# An antibody Fv against a bacterial acyl-CoA thioesterase

A histidine on a helix near the C-terminus is the landmark of this site on a bacterial acyl-CoA thioesterase. Leucines and alanines surround it, and two proline-rich loops flank the helix.

Target: MTAEPPMFSHRLRVRYAEVDAQAVVYNAHYLMYYDIALVEYLRAQGLPEPATPPEPGRDFVVKRTSLEFDAPLRLDDLFDVTCRVARLGRSSITFALTIVRAGESTPCNRGEIIWVYTDMQQRRACPIPAHLRALLLGAATTSAPARP

Starting Fv: VH: EVKLHQSGAELVNPGASVKISCKAPGYTSISNIMEWVKQRPGHGLEWIGEINIRSGKTNYNEKFKDKATFTADTSSNTAYMQLSSLTSDDSAVYYCAKVKFLYWGQGTTVTVSS VL: DIELTQSPSSMYASLGERVTITCKASQDVYNALNWFQQKPGKSPKTLIYHANYLEDGVPSRFSGSGSGQDYSLIISSLEFEDMGIYYCLQLFKKPYTFGGGTKLELK

In silico complex, binder last:
């Protein structure tokens, strides 16, 4: 029996700066929402602050991002950004993400983001070490509300 | 060879307190969370709780909330656990662990004399 | 609290034998389950994390499998150094909880 794993979620509110003249969120901001949620996911797993590379000279690089727009978010909407690790390879990690308006169950947006662990000097993919793998694979839970 | 280093064995009187240290190597700073575990012969292992070494934020197993107190020194990457009001039930080996329990300390034996 | 039930509590096996140790959780732990080994007088050593990922430096004869509530540790060909006690640990929900252990002895 396959049960959906519980998903990490982080709640946000659409702000005035994020909407166009029709009070609808501009598409680029959806990636920003997903990045915010990923940072909070890593924080919940015990990883240090953003901008600190996991190891000297090695870091994750975004390899691919895809988004599917099913319905718009509008000014002042409350929404949850969910994420989970969909796949963990030798050098890559794939996140599956959704945006769901508060009180609803159908996603407004779906995302997939692929990171590649990279030796920054050689500019080549390198293996994700076990200690980093263990942190990335944390169980999904509702985030503790992030401090900003 | 990747090890957390714990303070040495303690022989203590009932009613006293003891403070156990656990120092982590710098490369384990990728995780801010230190875990604490109790192991009694014949009673298995019990999670005592955890501390975020950087922020000082703690989570205790309710069973140990009035027994254990966690502190940390961020600059030395060292976590501490104080056990108070010791009884014979507190005689055990205590472990620290880090990085989702991938790394364990060598253990600290606490013996509460009768 | 999530209860972990290990089976068997102890066993004897011969060198070269395939050994399987099981851990049943009282609810789904979504692969947030580690396996570790403890030899007499020694500290725990993690073998498997997140149900089926092998820790660095652990021999490839060790593997993990399972999902949901049912998890297994497998030693494909038992070696003398594999004697000890094996534990499962769930990391899904606090308080984190441990299995009762499986003592593995050589015949």
């Amino acid at each position: 029996m396959t049960a959906e794993p519980p998903m990490f979620s982080h709640r946000l509110r659409v702000r005035y700066a994020e909407v166009d003249a029709q009070a609808v969120v501009y598409n680029a901001h959806y990636l920003m929402y997903y990045d915010i949620a990923l940072v909070e996911y890593l924080r919940a797993q015990g990883l240090p602050e953003p901008a600190t590379p996991p190891e000297p000279g090695r870091d994750f690089v975004v390899k691919r991002t895809s988004l599917e727009f099913d319905a718009p978010l509008r000014l002042d909407d409350l929404f949850d950004v969910t994420c989970r690790v969909a796949r963990l390879g030798r050098s890559s990690i794939t996140f599956a993400l959704t945006i769901v308006r508060a009180g609803e169950s159908t996603p407004c947006n779906r995302g997939e983001i692929i990171w590649v662990y990279t030796d920054m000097q050689q500019r080549r993919a390198c293996p994700i070490p076990a200690h980093l793998r263990a942190l990335l694979l944390g169980a999904a839970t509702t985030s503790a509300p992030a401090r900003p | 060879e990747v090890k957390l280093h714990q303070s040495g064995a303690e022989l203590v009187n009932p009613g006293a307190s003891v403070k156990i240290s656990c120092k982590a190597p710098g490369y384990t700073s990728i995780s801010n969370i230190m875990e604490w575990v109790k192991q009694r012969p014949g009673h298995g292992l019990e999670w005592i709780g955890e501390i975020n070494i950087r922020s000082g934020k703690t989570n205790y197993n309710e069973k140990f909330k009035d027994k254990a107190t966690f502190t940390a020194d961020t600059s030395s990457n060292t976590a501490y656990m104080q056990l108070s009001s010791l009884t014979s039930d507190d005689s055990a080996v205590y472990y620290c662990a880090k990085v989702k329990f991938l790394y364990w300390g060598q253990g600290t034996t606490v013996t509460v004399s009768s | 609290d999530i209860e972990l039930t290990q089976s068997p509590s102890s066993m004897y096996a011969s060198l070269g034998e395939r050994v399987t140790i099981t851990c049943k959780a009282s609810q789904d732990v979504y692969n947030a389950l580690n396996w570790f080994q403890q030899k007499p007088g020694k500290s725990p050593k993690t073998l498997i994390y997140h149900a089926n990922y092998l820790e660095d430096g652990v021999p490839s004869r060790f593997s993990g499998s399972g999902s949901g509530q049912d998890y297994s540790l497998i030693i494909s060909s038992l070696e003398f150094e594999d004697m000890g006690i094996y534990y499962c640990l769930q990391l899904f929900k606090k308080p984190y909880t441990f299995g009762g252990g499986t003592k593995l002895e050589l015949k």

No experiment stands behind the structures or binding outcomes here; all are predictions. HC and LC mark the antibody's heavy and light chains, each numbered sequentially, and unprefixed contact residues belong to the target. Each variant was built on the working design, the best so far, and only improvements were carried forward.

## 1. LC Y30K/Y53R

Two tyrosines became basic residues: LC Y30, which lay against P5 and P6, and LC Y53, which covered L137. With both replacements in place, predicted engagement was far worse than in the working design. No reliable complex emerged. Charged side chains plausibly suited these nonpolar patches poorly, though either could have been responsible.

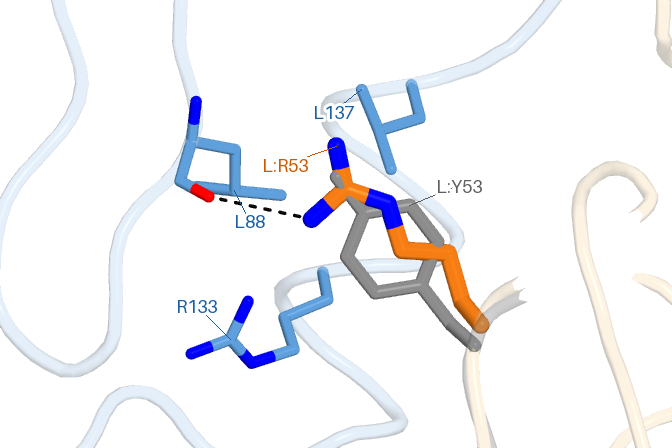
LC Y53R near target L88, R133 and L137, with the old side chain gray, the new one orange and target residues blue. These views use one predicted model apiece and draw its polar contacts as dashes; some don't hold up in repeat predictions, and the text doesn't count them.

## 2. HC L102F, LC Y53N

HC L102 rested on H131 and A134, and LC Y53 on L137. Against the working design, the pair likely tied on binding. The phenylalanine also reached A130, while the asparagine only grazed L137. New hydrogen bonds to R133 and the A130 backbone may have offset packing lost elsewhere.

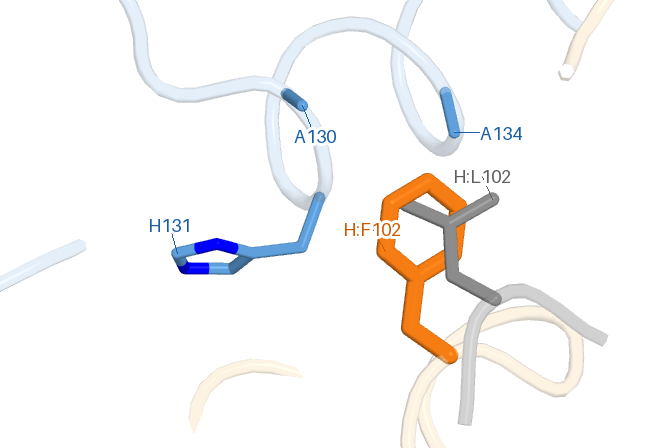
HC L102F beside target A130, H131 and A134.

## 3. HC I30A/R54K

HC I30 nestled among L47, P54, H131, L132 and L135, while HC R54 leaned on E49. In silico, affinity was on par with the working design. Both new residues made only glancing contact, suggesting that the isoleucine contributed less than its many neighbours implied.

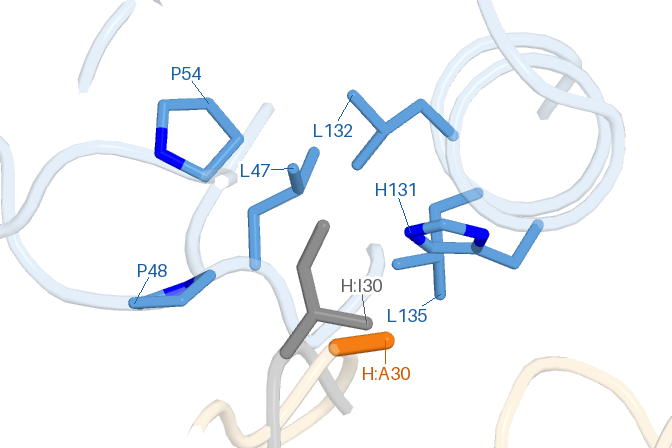
HC I30A among target L47, P54, H131 and L135.

## 4. HC I33L/K100N

HC I33 skimmed G46; HC K100 hydrogen-bonded to Q45 and lay across A134 and L135. The variant was predicted to engage the target less well. The leucine packed against G46, but the asparagine kept only a hydrogen bond to the A134 backbone, probably lacking lysine's reach. LC contacts with L137 and A139 also slipped.

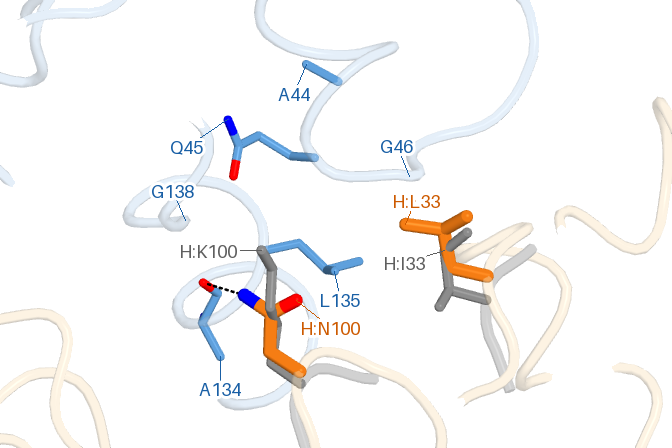
HC I33L/K100N near target Q45, G46, A134 and L135.

## 5. LC Y49R/Y53Q

Framework residue LC Y49 covered A130, R133 and A134, next to LC Y53 on L137. The pair likely lost heavily on binding, and no convincing pose was found. Since a polar residue at LC 53 had been tolerated in variant 2, suspicion fell on placing an arginine opposite R133.

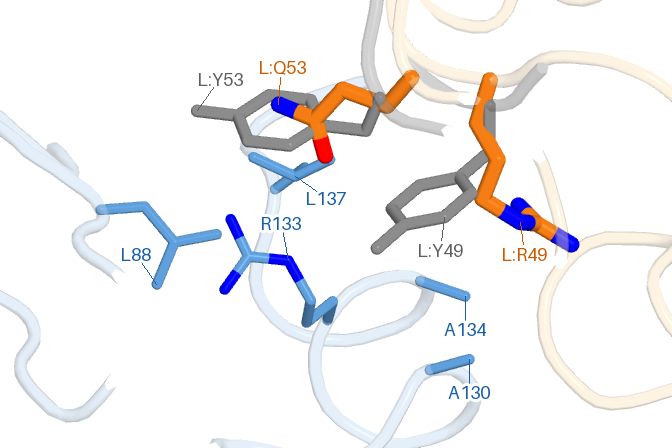
LC Y49R/Y53Q facing target A130, R133, A134 and L137.

## 6. HC L102I, LC Y30N

HC L102 contacted H131 and A134, and LC Y30 contacted P5 and P6. Computed affinity fell far below that of the working design, leaving no trustworthy structure. Losing a ring against the prolines was one plausible cause, and β-branching beside the helix another.

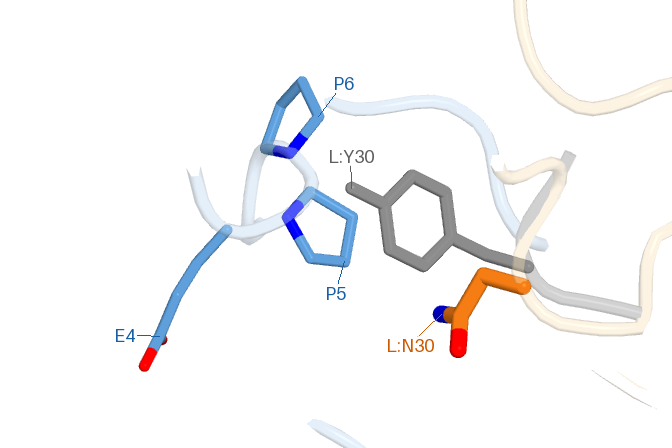
LC Y30N by target E4, P5 and P6.

## 7. HC R54K/Y103F

HC R54 touched E49, while HC Y103 both packed against H131 and hydrogen-bonded to it. With these replacements, the modelled target was engaged about as well as before. The lysine formed a salt bridge with E49 and the phenylalanine stayed on H131, so the hydroxyl appeared dispensable, or its loss was compensated.

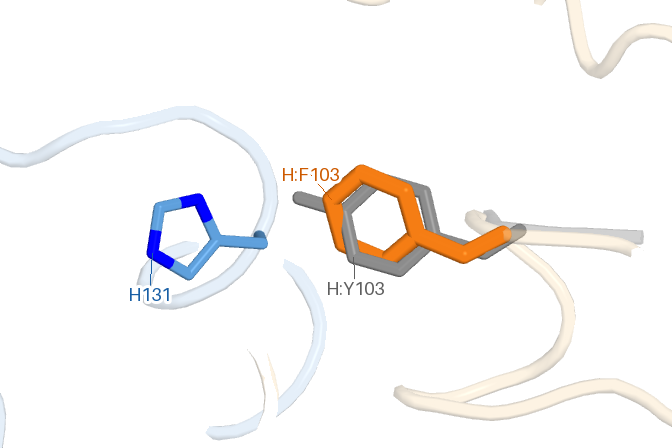
HC Y103F against target H131.

## 8. LC Y30K/D56G

LC Y30 sat on P5 and P6, whereas LC D56 merely brushed P129 and A130. Against the working design, this pair likely lost by a wide margin, and its pose was uncertain. With the aspartate so peripheral, the tyrosine seemed the costlier loss, although glycine could have loosened CDR-L2.

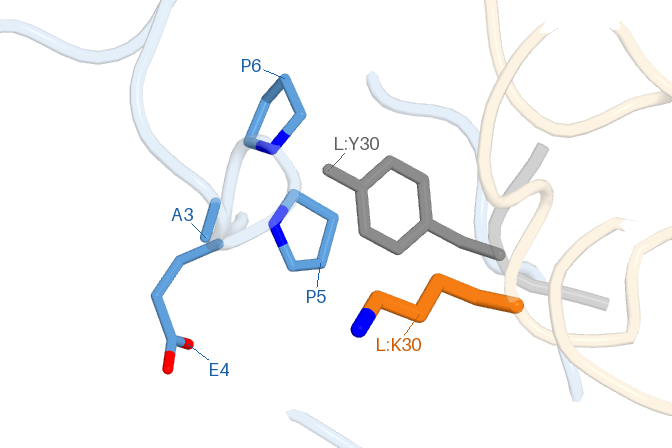
LC Y30K by target E4, P5 and P6.

## 9. HC I30R, LC Y49F

HC I30 sat between L47, P54 and the helix; LC Y49 covered A130, R133 and A134. In silico, affinity improved, and this became the working design. The arginine packed on H131 and hydrogen-bonded to it, while the phenylalanine kept the tyrosine's contacts. That new bond may have helped, though neither replacement was tested alone and LC H50 lost its bond to the L137 backbone.

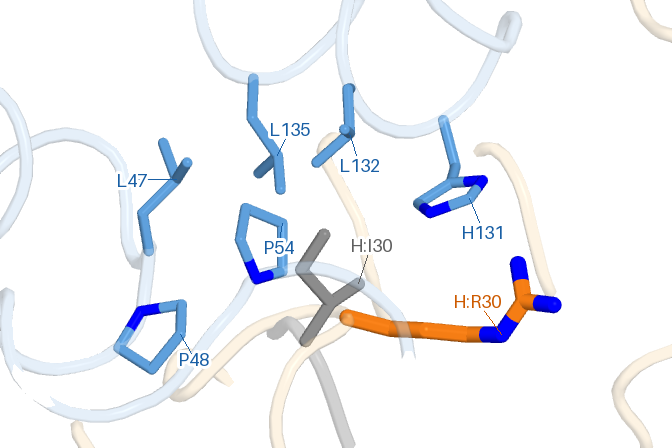
HC I30R near target L47, P54, H131 and L135.

## 10. LC F49L/L91R

LC F49 spanned A130, R133 and A134, and LC L91 had no steady target contact. Predicted engagement was far worse than in the working design. The leucine retained only A134, the arginine bonded to the L137 backbone, and the Fv shifted. Lost aromatic coverage or the arginine's bulk could have unseated it.

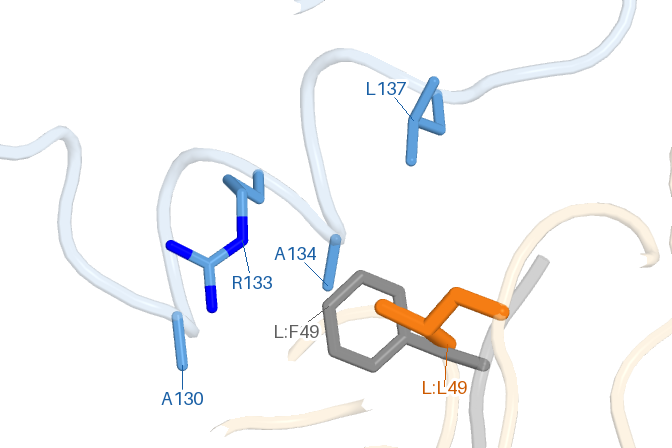
LC F49L facing target A130, R133 and A134.

## 11. HC S31R/N32Y

HC S31 touched L135, while HC N32 hydrogen-bonded to the backbone at G46 and L47. The pair likely won on binding and was carried forward.

The arginine stretched over L47, P54 and L135, bonding to H131 and the P54 backbone. The tyrosine kept the main-chain bond to G46 and lay along G46, L47 and P48. HC Y27 also reached H131, while HC R30 now faced T52, P53 and P56. Together, the larger side chains apparently filled the gap between loop and helix.

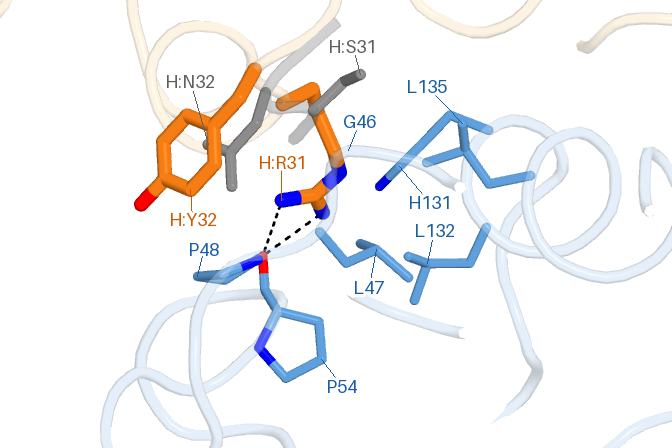
HC S31R/N32Y among target G46, L47, P48, P54, H131 and L135.

## 12. HC R30I/K100L

HC R30 touched T52 and P56 and bonded to the P53 backbone; HC K100 linked Q45 to A134 and L135. Computed affinity declined relative to the working design. The isoleucine contacted P48 and H131, and the leucine A134, L135 and A139. Neither side chain could hydrogen-bond, and the extra greasy contact seemingly did not compensate.

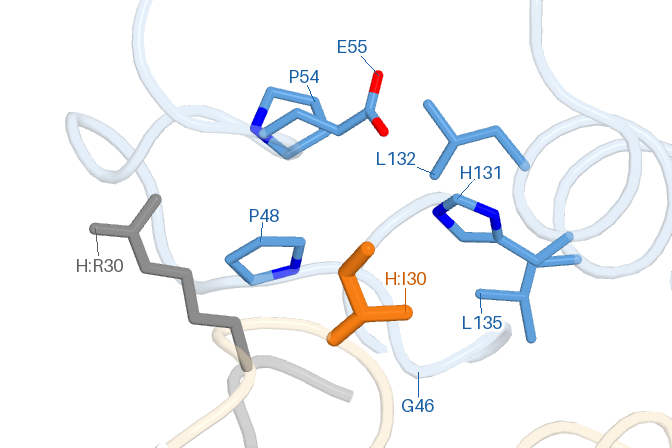
HC R30I near target P48, P54 and H131.

## 13. HC Y32N/K100N

HC Y32 lined G46 through P48, and HC K100 held Q45, A134 and L135. With two asparagines in their place, predicted engagement was far worse, and no dependable pose remained. Shortening both probably weakened the grip on loop and helix at once.

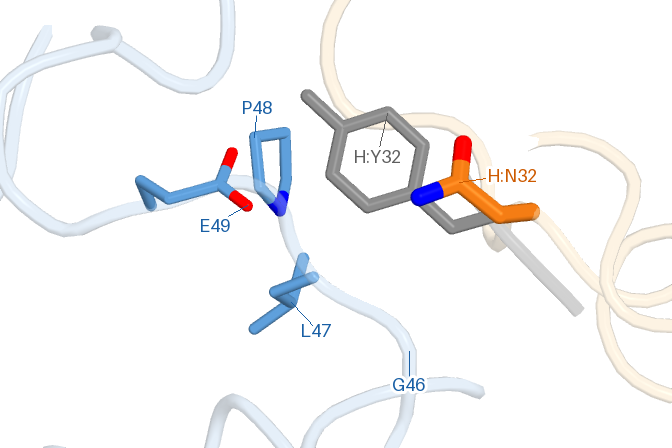
HC Y32N beside target G46, L47 and P48.

## 14. LC Y30L/L91T

LC Y30 now covered E4 as well as P5 and P6, while LC L91 had no lasting contact. This pair likely lost to the working design on binding. The leucine kept the prolines but not E4, the threonine grazed A139, and HC Y27 lost its bond to H131. Hydrophobicity alone may not have sufficed at LC 30.

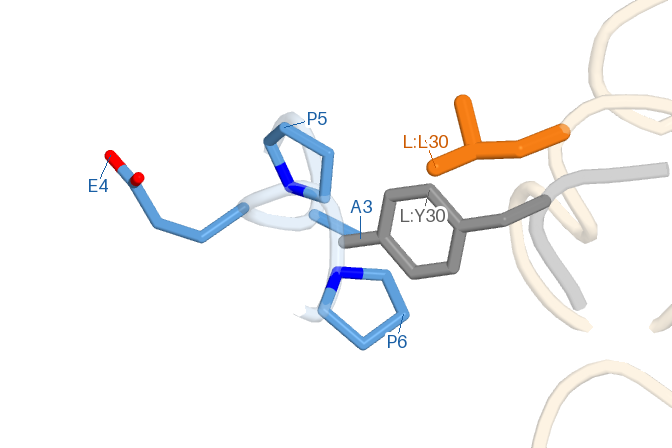
LC Y30L by target E4, P5 and P6.

## 15. HC R30N, LC Y30S

HC R30 engaged T52, P53 and P56, and LC Y30 engaged E4 through P6. In silico, affinity declined. The asparagine touched P48 and bonded to the P53 and P54 backbone, but the serine scarcely reached P5, and HC Y27 left H131. Uncovering the N-terminal prolines was a plausible cost.

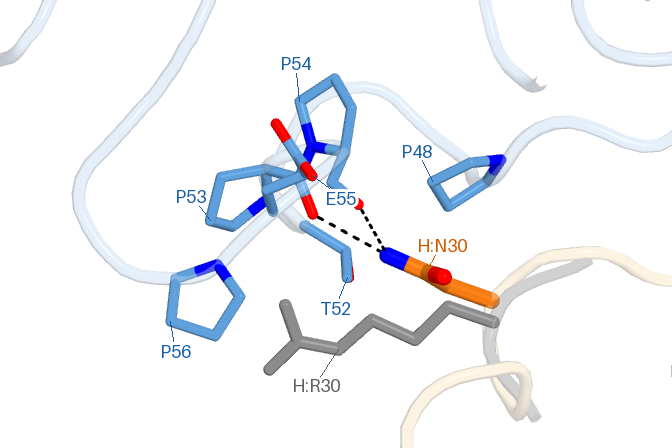
HC R30N near target P48, P53 and P54.

## 16. HC Y32F, LC Y30F

Each tyrosine lost its hydroxyl: HC Y32, along G46 to P48, and LC Y30, along E4 to P6. The modelled target was engaged far worse than by the working design. LC F30 kept its contacts, but HC F32 lost the G46 backbone bond and most of its packing, and its neighbours loosened too. That pointed toward HC 32, although the contacts did not reveal why a hydroxyl should matter so much.

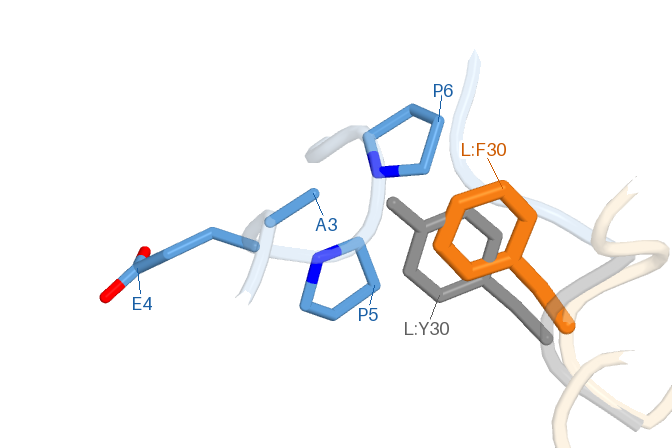
LC Y30F by target E4, P5 and P6.

## 17. HC S55T, LC F92L

HC S55 made no steady target contact, and LC F92 rested on P6. The pair likely won on binding and was kept. The threonine stayed clear of the target and the leucine retained P6. HC R30 gained P48, while HC Y27 left H131 and HC R31 packed less on P54. These contacts did not explain the gain.

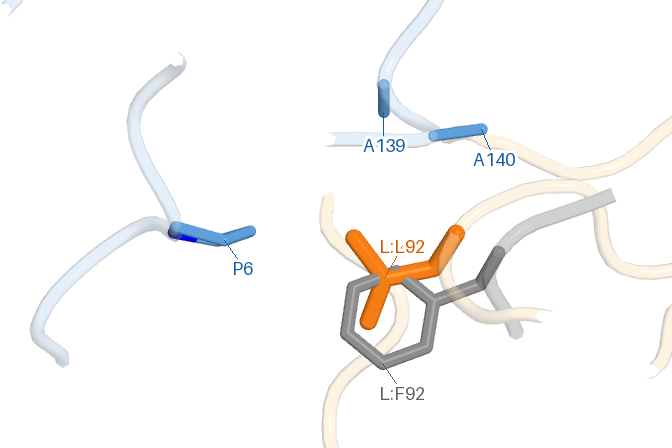
LC F92L near target P6, A139 and A140.

## What the target wants

Variant 17 was the best overall, predicted to bind far better than the start, with a confidently modelled interface. It carried HC I30R/S31R/N32Y/S55T and LC Y49F/F92L.

Final Fv: VH: EVKLHQSGAELVNPGASVKISCKAPGYTSRRYIMEWVKQRPGHGLEWIGEINIRTGKTNYNEKFKDKATFTADTSSNTAYMQLSSLTSDDSAVYYCAKVKFLYWGQGTTVTVSS VL: DIELTQSPSSMYASLGERVTITCKASQDVYNALNWFQQKPGKSPKTLIFHANYLEDGVPSRFSGSGSGQDYSLIISSLEFEDMGIYYCLQLLKKPYTFGGGTKLELK

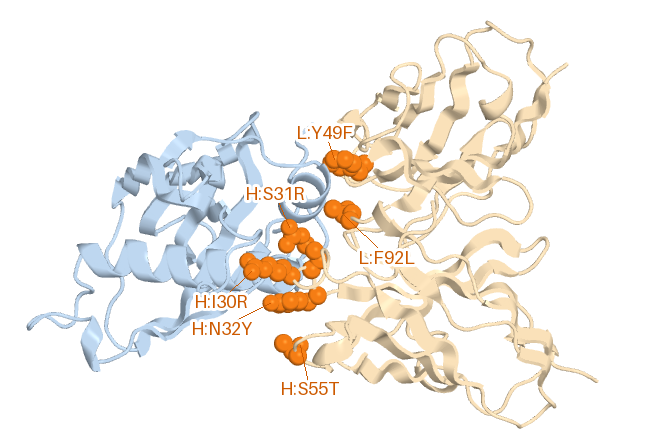
The final complex, with the target pale blue, the binder pale orange and side chains differing from the start as orange spheres.

Because replacements came in pairs, individual preferences remain inferences. The predictions favor long hydrogen-bond donors in CDR-H1, with arginine at HC 30 reaching the P53 backbone and at HC 31 bridging P54 and H131. They favor tyrosine at HC 32 along G46 to P48, and lysine at HC 100, whose stem covers A134 and L135 while its tip reaches Q45. HC V99 and L102 supply nonpolar packing around H131, and either arginine or lysine at HC 54 can pair with E49.

On the light chain, they favor an aromatic ring at LC 49 over A130, R133 and A134, tyrosine at LC 30 against E4 to P6, and leucine at LC 92 on P6. They argue against charge or lost aromatic surface at LC 49, and against disturbing LC Y30, HC Y32 or HC K100, since every variant that replaced one of those three was predicted to bind worse.